# Mutating a nanobody against a Zymomonas mobilis nitroreductase

The starting design is a nanobody that sits across loops and neighbouring helices of its target, a putative NAD(P)H nitroreductase from Zymomonas mobilis.

Target sequence: MLNDYSTAKKLLATRRSGKASQLEAPGPSETDLLWILEIAMRVPDHGKLAPWRFFIVGKKERSALNALFEAALKAEKPNADKKNYEKMNKLAHSAPCLVVVLAKVDKKSSVPIFEQHLSAGAACMNLLLAAHSLGFVGNWLTGWAAFSPTVIKSFGGEEGDLIAGFIFLGTEEKDIEERKRPDVKDIVHKWKSKNKE

Starting nanobody: QVQLVESGGGLVQAGGSLRLSCAASGFTLKKFAAYWYRQAPGKEREWVAAISGSGRNTRYADSVKGRFTISRDNAKNTVYLQMNSLKPEDTAVYYCNVQRVRRFGEEYEYWGQGTQVTVSA

Predicted structure:
């Protein structure tokens, strides 16, 4: 059974993302969403920098988000066609809940920016796990919008910052199918040193 | 002529039960998530319960868990709230709300007018 959240072990073994465009209401309540975000912060964080910011894009703000995506397309993709705009409109309006995760780096820290980005990615994954633990289903997307300077700036990003993800949450009304996983022998390796004397 | 109409409210003694109904007309409720909210005098409206379009997923506010049950009958285009073990603090106007995920700028949210529930000590 996929998305079995009865125990931590079963959740970790069976978690399967939904598709943002297919996530339906209900989304998390305000109380549940705040709990999810508190849990999302429980990740490795070298130097205690907290290099992540969560932006809840409310239902009333989705039209403004679409306008932001359109402005970014006009500024950055002059050859964008009708399908590009429709895809962004669909993204802006998908799912009953959207959290945008900004990787907010501290360039003055001795902690490498790479590790700060890894911490933000961990927060995105933990956000998904927290939501799934309550019976919601999530989808973590990026795409060109996550790398757009226009979009990043609108979420308070400066040079060096990135959107780590658009995290969509909701209810999956249809059964989710398992996907094929990589073969363990192709992914898991025993490391052996070359120093033999 | 889209309408949501709540019914089943009234006066009841503490410990009693009521069943609220929310009937939809002018649209098919099947694809909408449904919610119950309540608002006591001088208080902000608060969420009480939610049910997915299929009815397979239900959720409750902590204050009502174990006492209230949300359900739906899509063939009758109706959502229900069974309220048991009622307390004076459950006194409020109860509102039915239905929502479908917004697509391409379209709005898919409707509210009922509310039904009064009064629980006497």
């Amino acid at each position: 059974m996929l998305n079995d959240y009865s125990t931590a072990k079963k959740l970790l073994a069976t978690r399967r993302s939904g598709k943002a465009s297919q996530l339906e209401a209900p989304g998390p309540s305000e109380t549940d969403l705040l709990w999810i975000l508190e849990i999302a912060m429980r990740v490795p964080d070298h130097g205690k920098l907290a290099p992540w910011r969560f932006f809840i894009v409310g239902k009333k703000e989705r039209s403004a988000l679409n306008a932001l995506f359109e402005a970014a397309l006009k500024a950055e993709k002059p050859n964008a066609d009708k399908k590009n705009y429709e895809k962004m409109n669909k993204l802006a309006h998908s799912a009953p809940c959207l959290v945008v995760v900004l990787a907010k780096v501290d360039k003055k820290s001795s902690v490498p920016i790479f590790e700060q980005h890894l911490s933000a990615g961990a927060a995105c994954m933990n956000l998904l796990l927290a939501a799934h633990s309550l019976g919601f289903v999530g989808n973590w997307l990026t795409g060109w919008a996550a790398f757009s300077p226009t979009v990043i700036k609108s979420f308070g990003g400066e040079e060096g910052d990135l959107i780590a993800g658009f995290i969509f949450l909701g209810t999956e009304e249809k059964d989710i199918e398992e996907r094929k996983r990589p073969d363990v022998k192709d992914i898991v390796h025993k490391w052996k040193s070359k120093n033999k004397e | 002529q889209v309408q949501l109409v709540e019914s089943g409210g009234g006066l009841v003694q503490a410990g009693g039960s009521l069943r609220l109904s929310c009937a939809a007309s002018g649209f098919t409720l099947k694809k909408f998530a449904a919610y119950w909210y309540r608002q006591a005098p001088g208080k902000e409206r608060e969420w009480v319960a939610a049910i997915s379009g299929s009815g397979r997923n239900t959720r409750y506010a902590d204050s009502v868990k174990g006492r209230f049950t949300i359900s739906r009958d899509n063939a009758k285009n109706t959502v229900y709230l069974q309220m048991n073990s009622l307390k004076p603090e459950d006194t409020a106007v109860y509102y039915c709300n239905v929502q479908r995920v917004r697509r391409f700028g379209e709005e898919y949210e409707y509210w009922g007018q509310g039904t009064q529930v009064t629980v006497s000590a």

Numbering runs sequentially along each chain, with no antibody scheme. The binder's Ala33, Tyr35 and Ala50 gather around target Ala25 and Pro26, while framework Trp47 rests on target Ser29. CDR2 makes polar contacts with the target's acidic Asp32, Glu173 and Asp175. CDR3 covers the target from Asn89 to Pro96 and forms salt bridges with its Glu24 and Lys59.

All structures and binding changes here are computed, and none has been checked by experiment. Each round mutates the template, meaning the best design so far.

## Round 1: S52G+V101T

What follows from trimming a serine and making a valine polar?

Prediction: S52G+V101T is expected to reduce affinity sharply. In the template, binder Ser52 hydrogen-bonds to target Glu173, and binder Val101 lies against target Glu24, Ala95 and Pro96. The variant cannot be placed reliably, so the lost serine hydroxyl and a polar group on a largely nonpolar patch are only possible causes. The template stays.

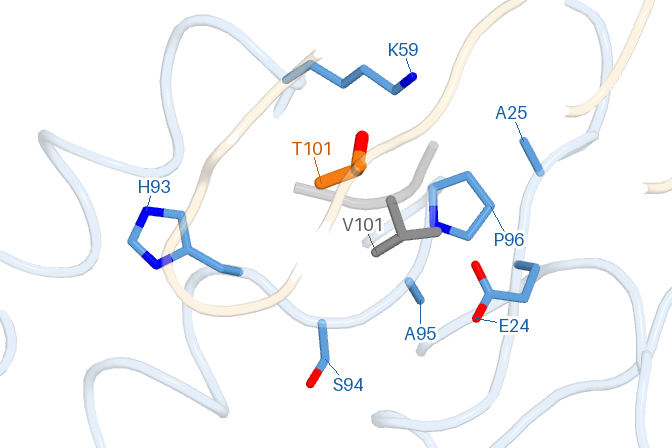
V101T near target Glu24, Ala95 and Pro96, with the old side chain gray, the new one orange and target residues blue. Only one of the repeated predictions is pictured each time, with dashes for its possible hydrogen bonds; some don't hold up in repeat predictions, and the text doesn't count them.

## Round 2: R102E+F104G

How does CDR3 respond to a reversed charge and a removed ring?

Prediction: R102E+F104G is expected to reduce affinity and is dropped. Binder Arg102 donates a hydrogen bond to target Ser63 and touches His93, while binder Phe104 covers target Asn89 and Lys90. Both mutations probably loosen the hold on these helices, but the variant's position is uncertain.

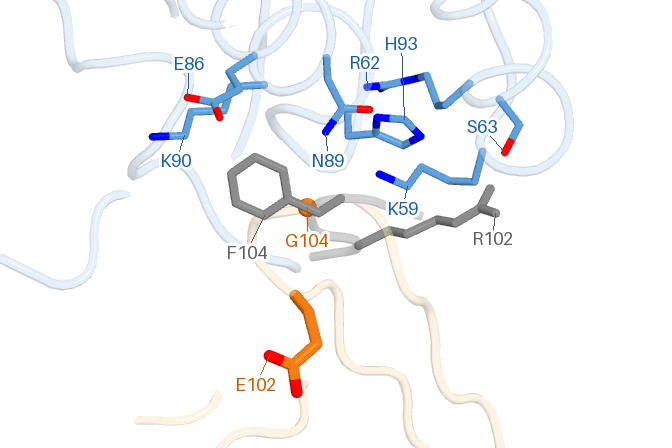
R102E and F104G with target Ser63, Asn89, Lys90 and His93.

## Round 3: R59W

What happens when a CDR2 arginine becomes tryptophan?

Prediction: R59W is expected to enhance affinity greatly, and it becomes the template. Binder Trp59 gives up arginine's salt bridge to target Asp32, keeps the contact with Phe136 and the hydrogen bond to the Leu134 backbone, and adds packing on Pro26. A broad ring plausibly suits this nonpolar surface better than a charge does.

Binder Ala33 also gains target Pro26, while binder Ser52, Asn57 and Val101 lose their hold on target Glu173, Thr171 and Glu24, respectively.

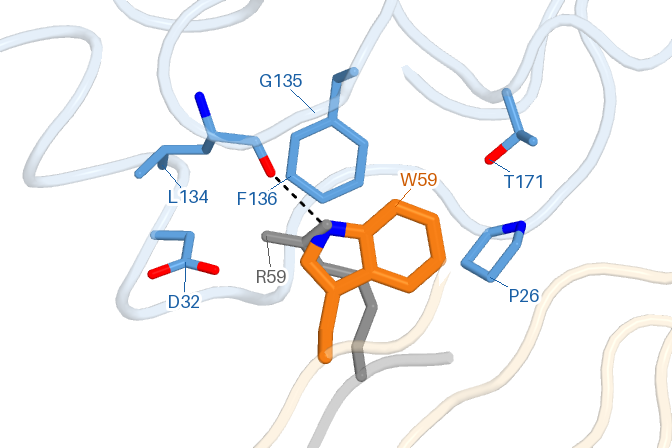
R59W among target Pro26, Asp32, Leu134 and Phe136.

## Round 4: R103S+G105K+E106P

What comes of rewriting the middle of CDR3?

Prediction: Enhanced affinity is expected from R103S+G105K+E106P, which is carried forward. None of the replaced residues holds a steady contact in the current template. Binder Ser103 now nestles against target Ser21 and hydrogen-bonds to its backbone, and binder Phe104 gains packing on target Lys90. The new lysine and proline make no lasting contact. Proline may stiffen the loop, but the credit cannot be divided.

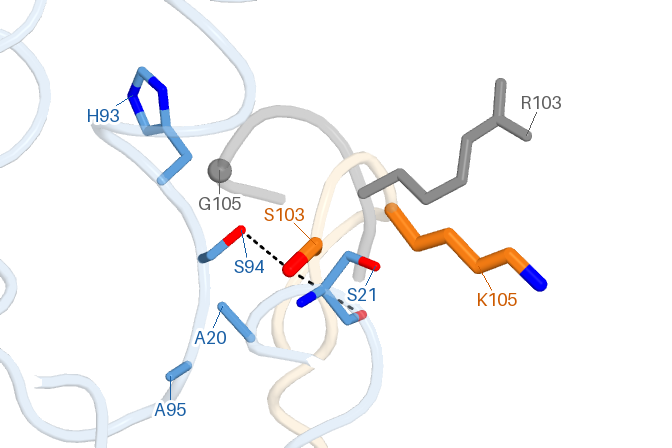
R103S and G105K near target Ser21 and His93.

## Round 5: N57Y+S103E

How does the design fare with a ring in CDR2 and an acid in CDR3?

Prediction: N57Y+S103E is expected to enhance affinity, giving a new template. Binder Asn57 only grazes target Gly135, whereas tyrosine rests on Thr171. Binder Glu103 abandons target Ser21 for light contact with Asn89, Lys90 and His93. Either the added packing or an acid near that lysine could help.

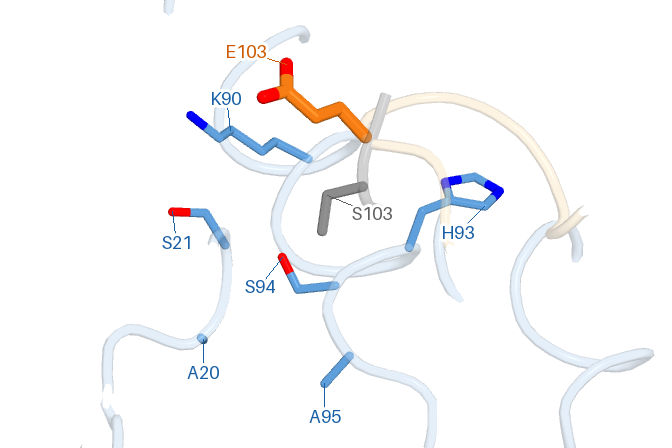
S103E with target Ser21, Lys90 and His93.

## Round 6: S52V+Q99K

What is the effect of a branched side chain and an extra positive charge?

Prediction: S52V+Q99K is expected to reduce affinity strongly, so the template stands. Binder Val52 presses on target Pro26, Thr171 and Glu173, which serine only brushes, and binder Pro106 gains target His93. However, binder Ser54 loses its backbone hydrogen bond to target Glu173, and binder Tyr57 leaves target Thr171, suggesting that valine crowds CDR2. Binder Lys99 loses glutamine's faint contact with target Lys59, perhaps through repulsion.

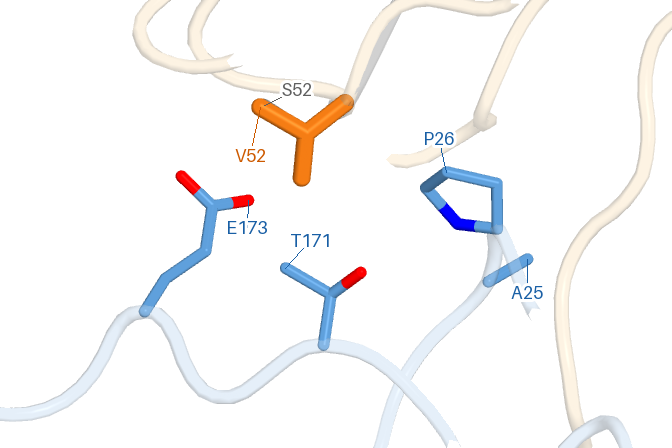
S52V beside target Pro26, Thr171 and Glu173.

## Round 7: S54T+R102V

What do beta-branched residues do at these two positions?

Prediction: A large reduction in affinity is expected for S54T+R102V, and neither is kept. Binder Thr54 preserves serine's hydrogen bonds to target Glu173 and adds packing there. Binder Val102 meets target Glu24, where arginine only skims His93. These contacts do not explain the loss.

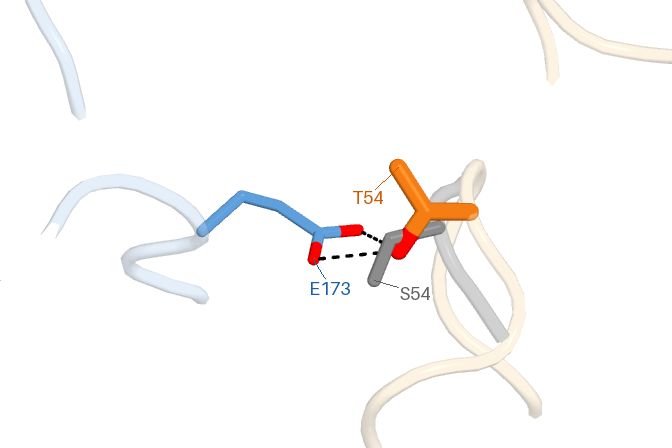
S54T next to target Glu173.

## Round 8: A50W+R56K

What if an alanine grows to tryptophan while an arginine becomes lysine?

Prediction: A50W+R56K is expected to reduce affinity severely and is set aside. Binder Ala50 sits against target Pro26, probably with little room for tryptophan. Binder Arg56 bonds to the backbone of target Glu173 and pairs with Asp175, an arrangement lysine may not reproduce. No dependable pose emerges to check either idea.

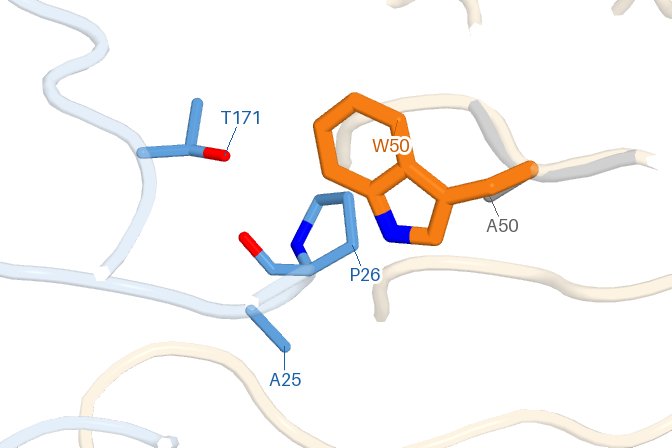
A50W near target Ala25, Pro26 and Thr171, with the variant laid onto the earlier design's pose.

## Round 9: P106S

How does serine compare with proline in CDR3?

Prediction: P106S is expected to reduce affinity, so proline stays. Binder Pro106 lightly touches target Ser63 and His93, and serine makes no steady contact. With so little contact at stake, proline's value may lie in its ring restricting the backbone.

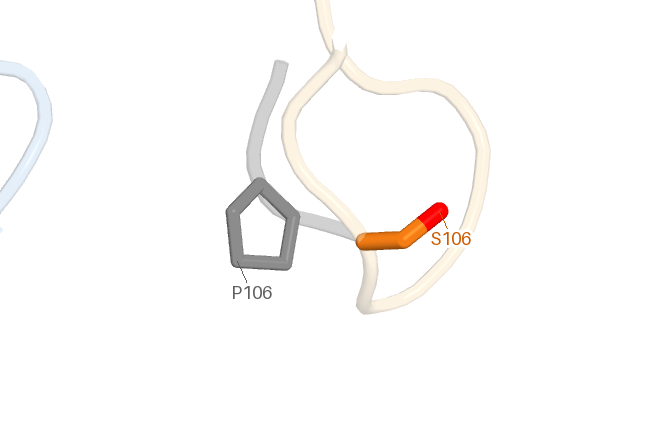
P106S, with the old binder laid onto the new pose and no target residue close enough to draw.

## Round 10: F104G

What does removing the phenylalanine ring do by itself?

Prediction: F104G is expected to leave affinity about the same, and the template is unchanged. Binder Phe104 lies on target Glu86, Asn89 and Lys90, while glycine instead makes a backbone hydrogen bond to Asn89. That bond may offset the lost packing. The result also points toward R102E as the trouble in round 2, although the template differs.

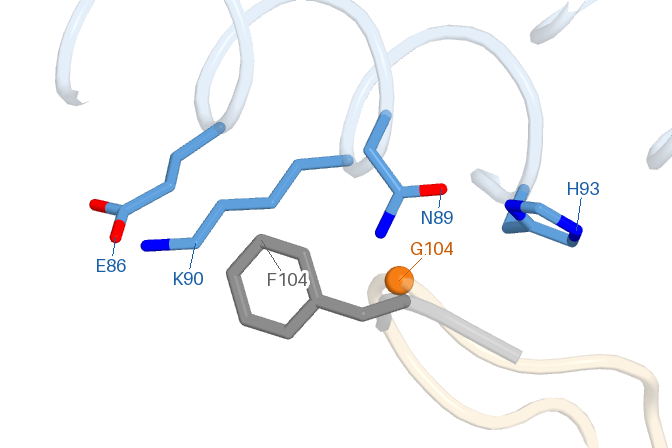
F104G against target Glu86, Asn89 and Lys90.

## Round 11: R56F+E103Q

What happens when two charged residues become neutral?

Prediction: Affinity is expected to fall steeply with R56F+E103Q, which is discarded. Binder Phe56 finds nothing to replace arginine's links to target Glu173 and Asp175. Binder Gln103 settles on target Ser21, giving up light contact around Lys90. Lost charge pairing is a plausible cause at either site.

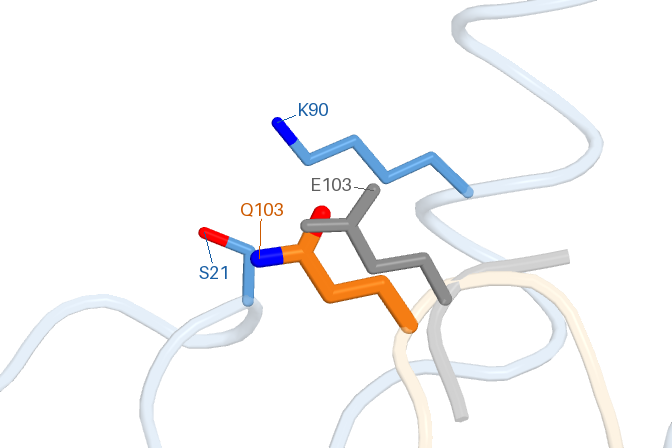
E103Q with target Ser21 and Lys90.

## Round 12: Y57F+P106M

What results from deleting a hydroxyl and exchanging proline for methionine?

Prediction: Y57F+P106M is expected to reduce affinity, leaving the template in place. Binder Phe57 rests on target Thr171 as tyrosine does, while binder Met106 has no stable partner. Losing proline fits round 9, though a role for the hydroxyl cannot be excluded.

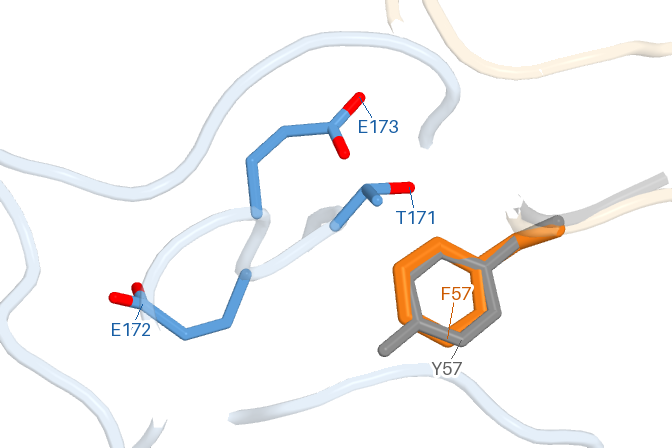
Y57F alongside target Thr171, Glu172 and Glu173.

## Round 13: Y57K+E107S

How does the binder fare with one more lysine and one less glutamate?

Prediction: Y57K+E107S is expected to enhance affinity and becomes the template. Binder Lys57 trades packing on target Thr171 for a hydrogen bond to the Gly135 backbone. Binder Ser107 loses glutamate's packing and salt bridge with target Lys59, while binder Pro106 gains target His93. Lysine may suit the acidic target loop nearby, but neither mutation is tested alone.

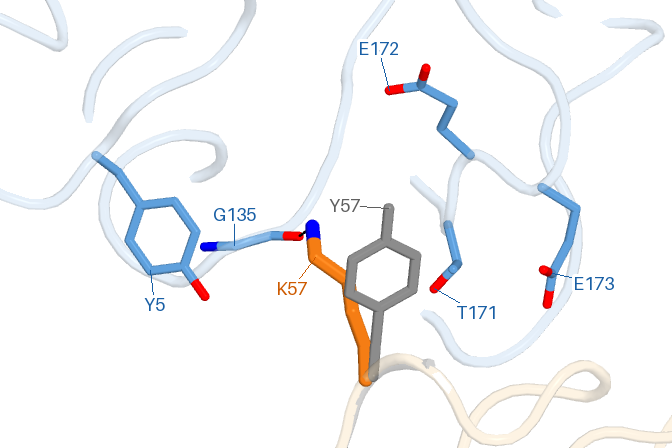
Y57K near target Gly135, Thr171 and Glu172.

## Round 14: A50K+Q99A

What if one side chain lengthens and another shortens?

Prediction: A50K+Q99A is expected to reduce affinity greatly and is not adopted. Binder Lys50 keeps target Pro26, adds a salt bridge with Glu24, and hydrogen-bonds to Thr171 and the Ala25 backbone. Binder Ala99 loses faint contacts with target Ala25 and Lys59. The new bonds belong to a different pose, which suggests that lysine does not fit the original one.

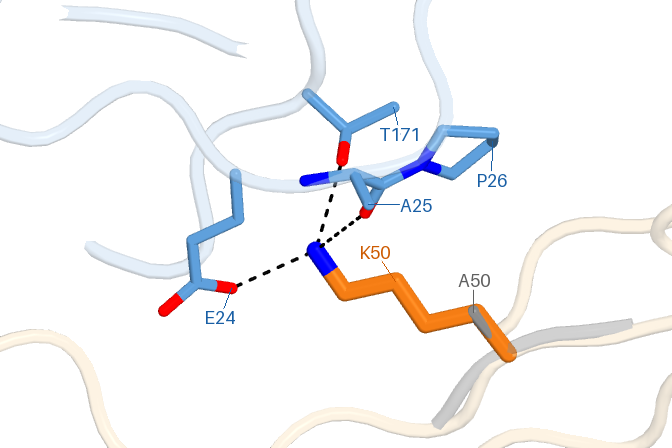
A50K with target Glu24, Ala25, Pro26 and Thr171, the old binder laid onto the new pose.

## Round 15: A33M+R102L

What do methionine in CDR1 and leucine in CDR3 do?

Prediction: Much lower affinity is expected for A33M+R102L, so the template holds. Binder Ala33 fits against target Ala25 and Pro26, while binder Arg102 just reaches target His93. Methionine may overfill the alanine's space, and losing arginine may also matter, but the variant has no trustworthy pose.

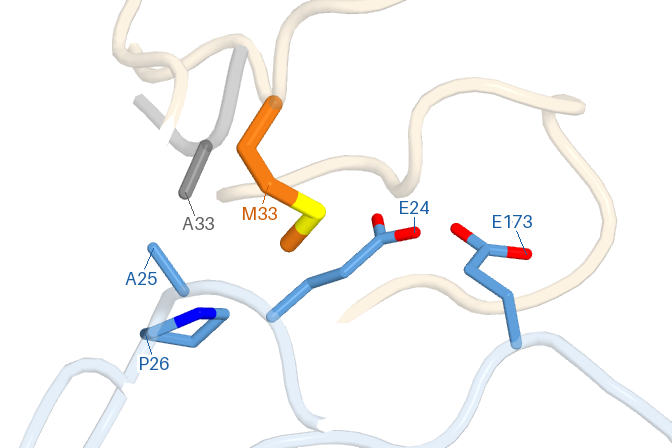
A33M by target Ala25 and Pro26.

## Round 16: W59R+Q99E+F104G

What happens when arginine returns alongside two CDR3 mutations?

Prediction: W59R+Q99E+F104G is expected to make little difference to affinity, and the template is retained. Binder Arg59 loses tryptophan's packing on target Pro26 and Thr171, but keeps Phe136 and bonds to the Leu134 and Gly135 backbones. Binder Glu99 turns faint contacts into packing on target Ala25 and a salt bridge with Lys59. Binder Gly104 lacks the ring's packing but makes backbone hydrogen bonds to target Asn89 and His93.

Elsewhere, binder Lys57 shifts from target Gly135 to Thr171, and binder Glu103 and Glu109 lose salt bridges to target Lys90 and Lys59. Given rounds 3 and 10, Q99E may be compensating for the lost tryptophan.

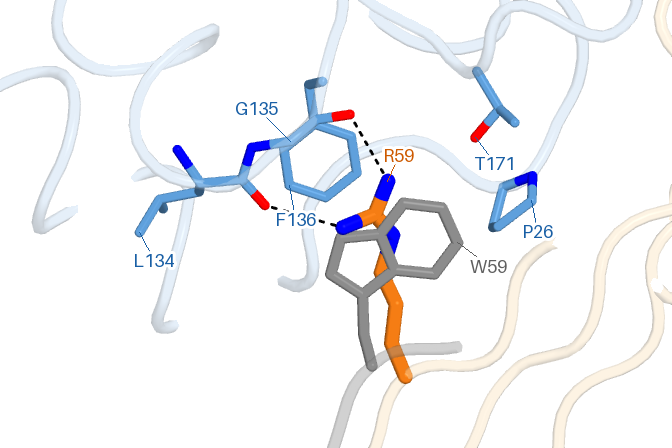
W59R amid target Pro26, Leu134, Gly135 and Phe136.

## Round 17: Y35A+G53E

What follows from removing a ring and giving glycine an acidic side chain?

Prediction: Y35A+G53E is expected to reduce affinity sharply and is dropped. Binder Tyr35 leans on target Pro26, and the backbone of binder Gly53 bonds to target Glu173. Alanine probably leaves a gap, and the new glutamate may repel the target's, though the variant cannot be positioned with confidence.

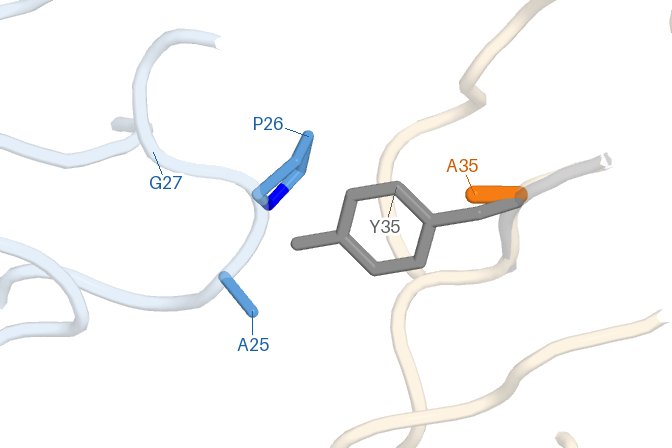
Y35A near target Ala25, Pro26 and Gly27, with the variant laid onto the earlier design's pose.

## The resulting design: N57K+R59W+R103E+G105K+E106P+E107S

The best design is the template from round 13. It is expected to bind far more strongly than the start, and its interface is modelled with confidence.

Final nanobody: QVQLVESGGGLVQAGGSLRLSCAASGFTLKKFAAYWYRQAPGKEREWVAAISGSGRKTWYADSVKGRFTISRDNAKNTVYLQMNSLKPEDTAVYYCNVQRVREFKPSYEYWGQGTQVTVSA

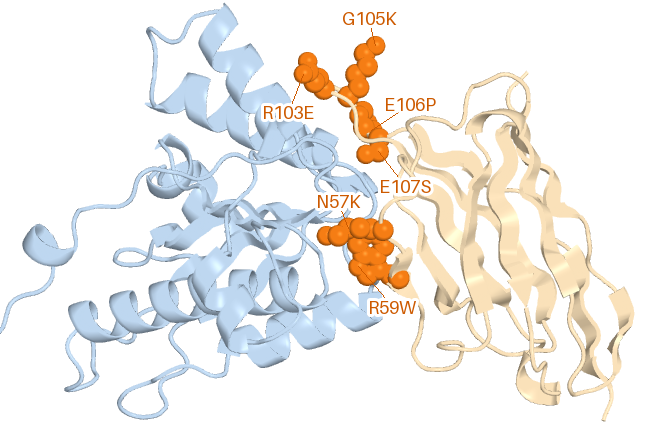
The whole final complex, with the target pale blue, the binder pale orange and side chains that differ from the start as orange spheres.

## What this target wants from a binder

The predictions favor a close fit around target Pro26, made by binder Ala33, Tyr35, Ala50 and Trp59. That tryptophan, which also covers target Phe136 and Thr171, is the clearest single gain. Along the target's Glu173 loop, they favor small residues at binder positions 52 to 54 and arginine at 56, with binder Lys57 reaching the backbone of target Gly135.

In CDR3, the favored design sets Val101 on target Ala95 and Pro96, and pairs binder Glu103 and Glu109 with target Lys90 and Lys59. Proline is preferred at binder position 106, whereas the ring at 104 appears dispensable.

The predictions argue against bulk at binder positions 33 and 50, removing the ring at 35, an acid at 53, and replacing Ser52, Arg56 or Arg102. Each of these warnings comes from paired mutations, so the individual causes remain uncertain.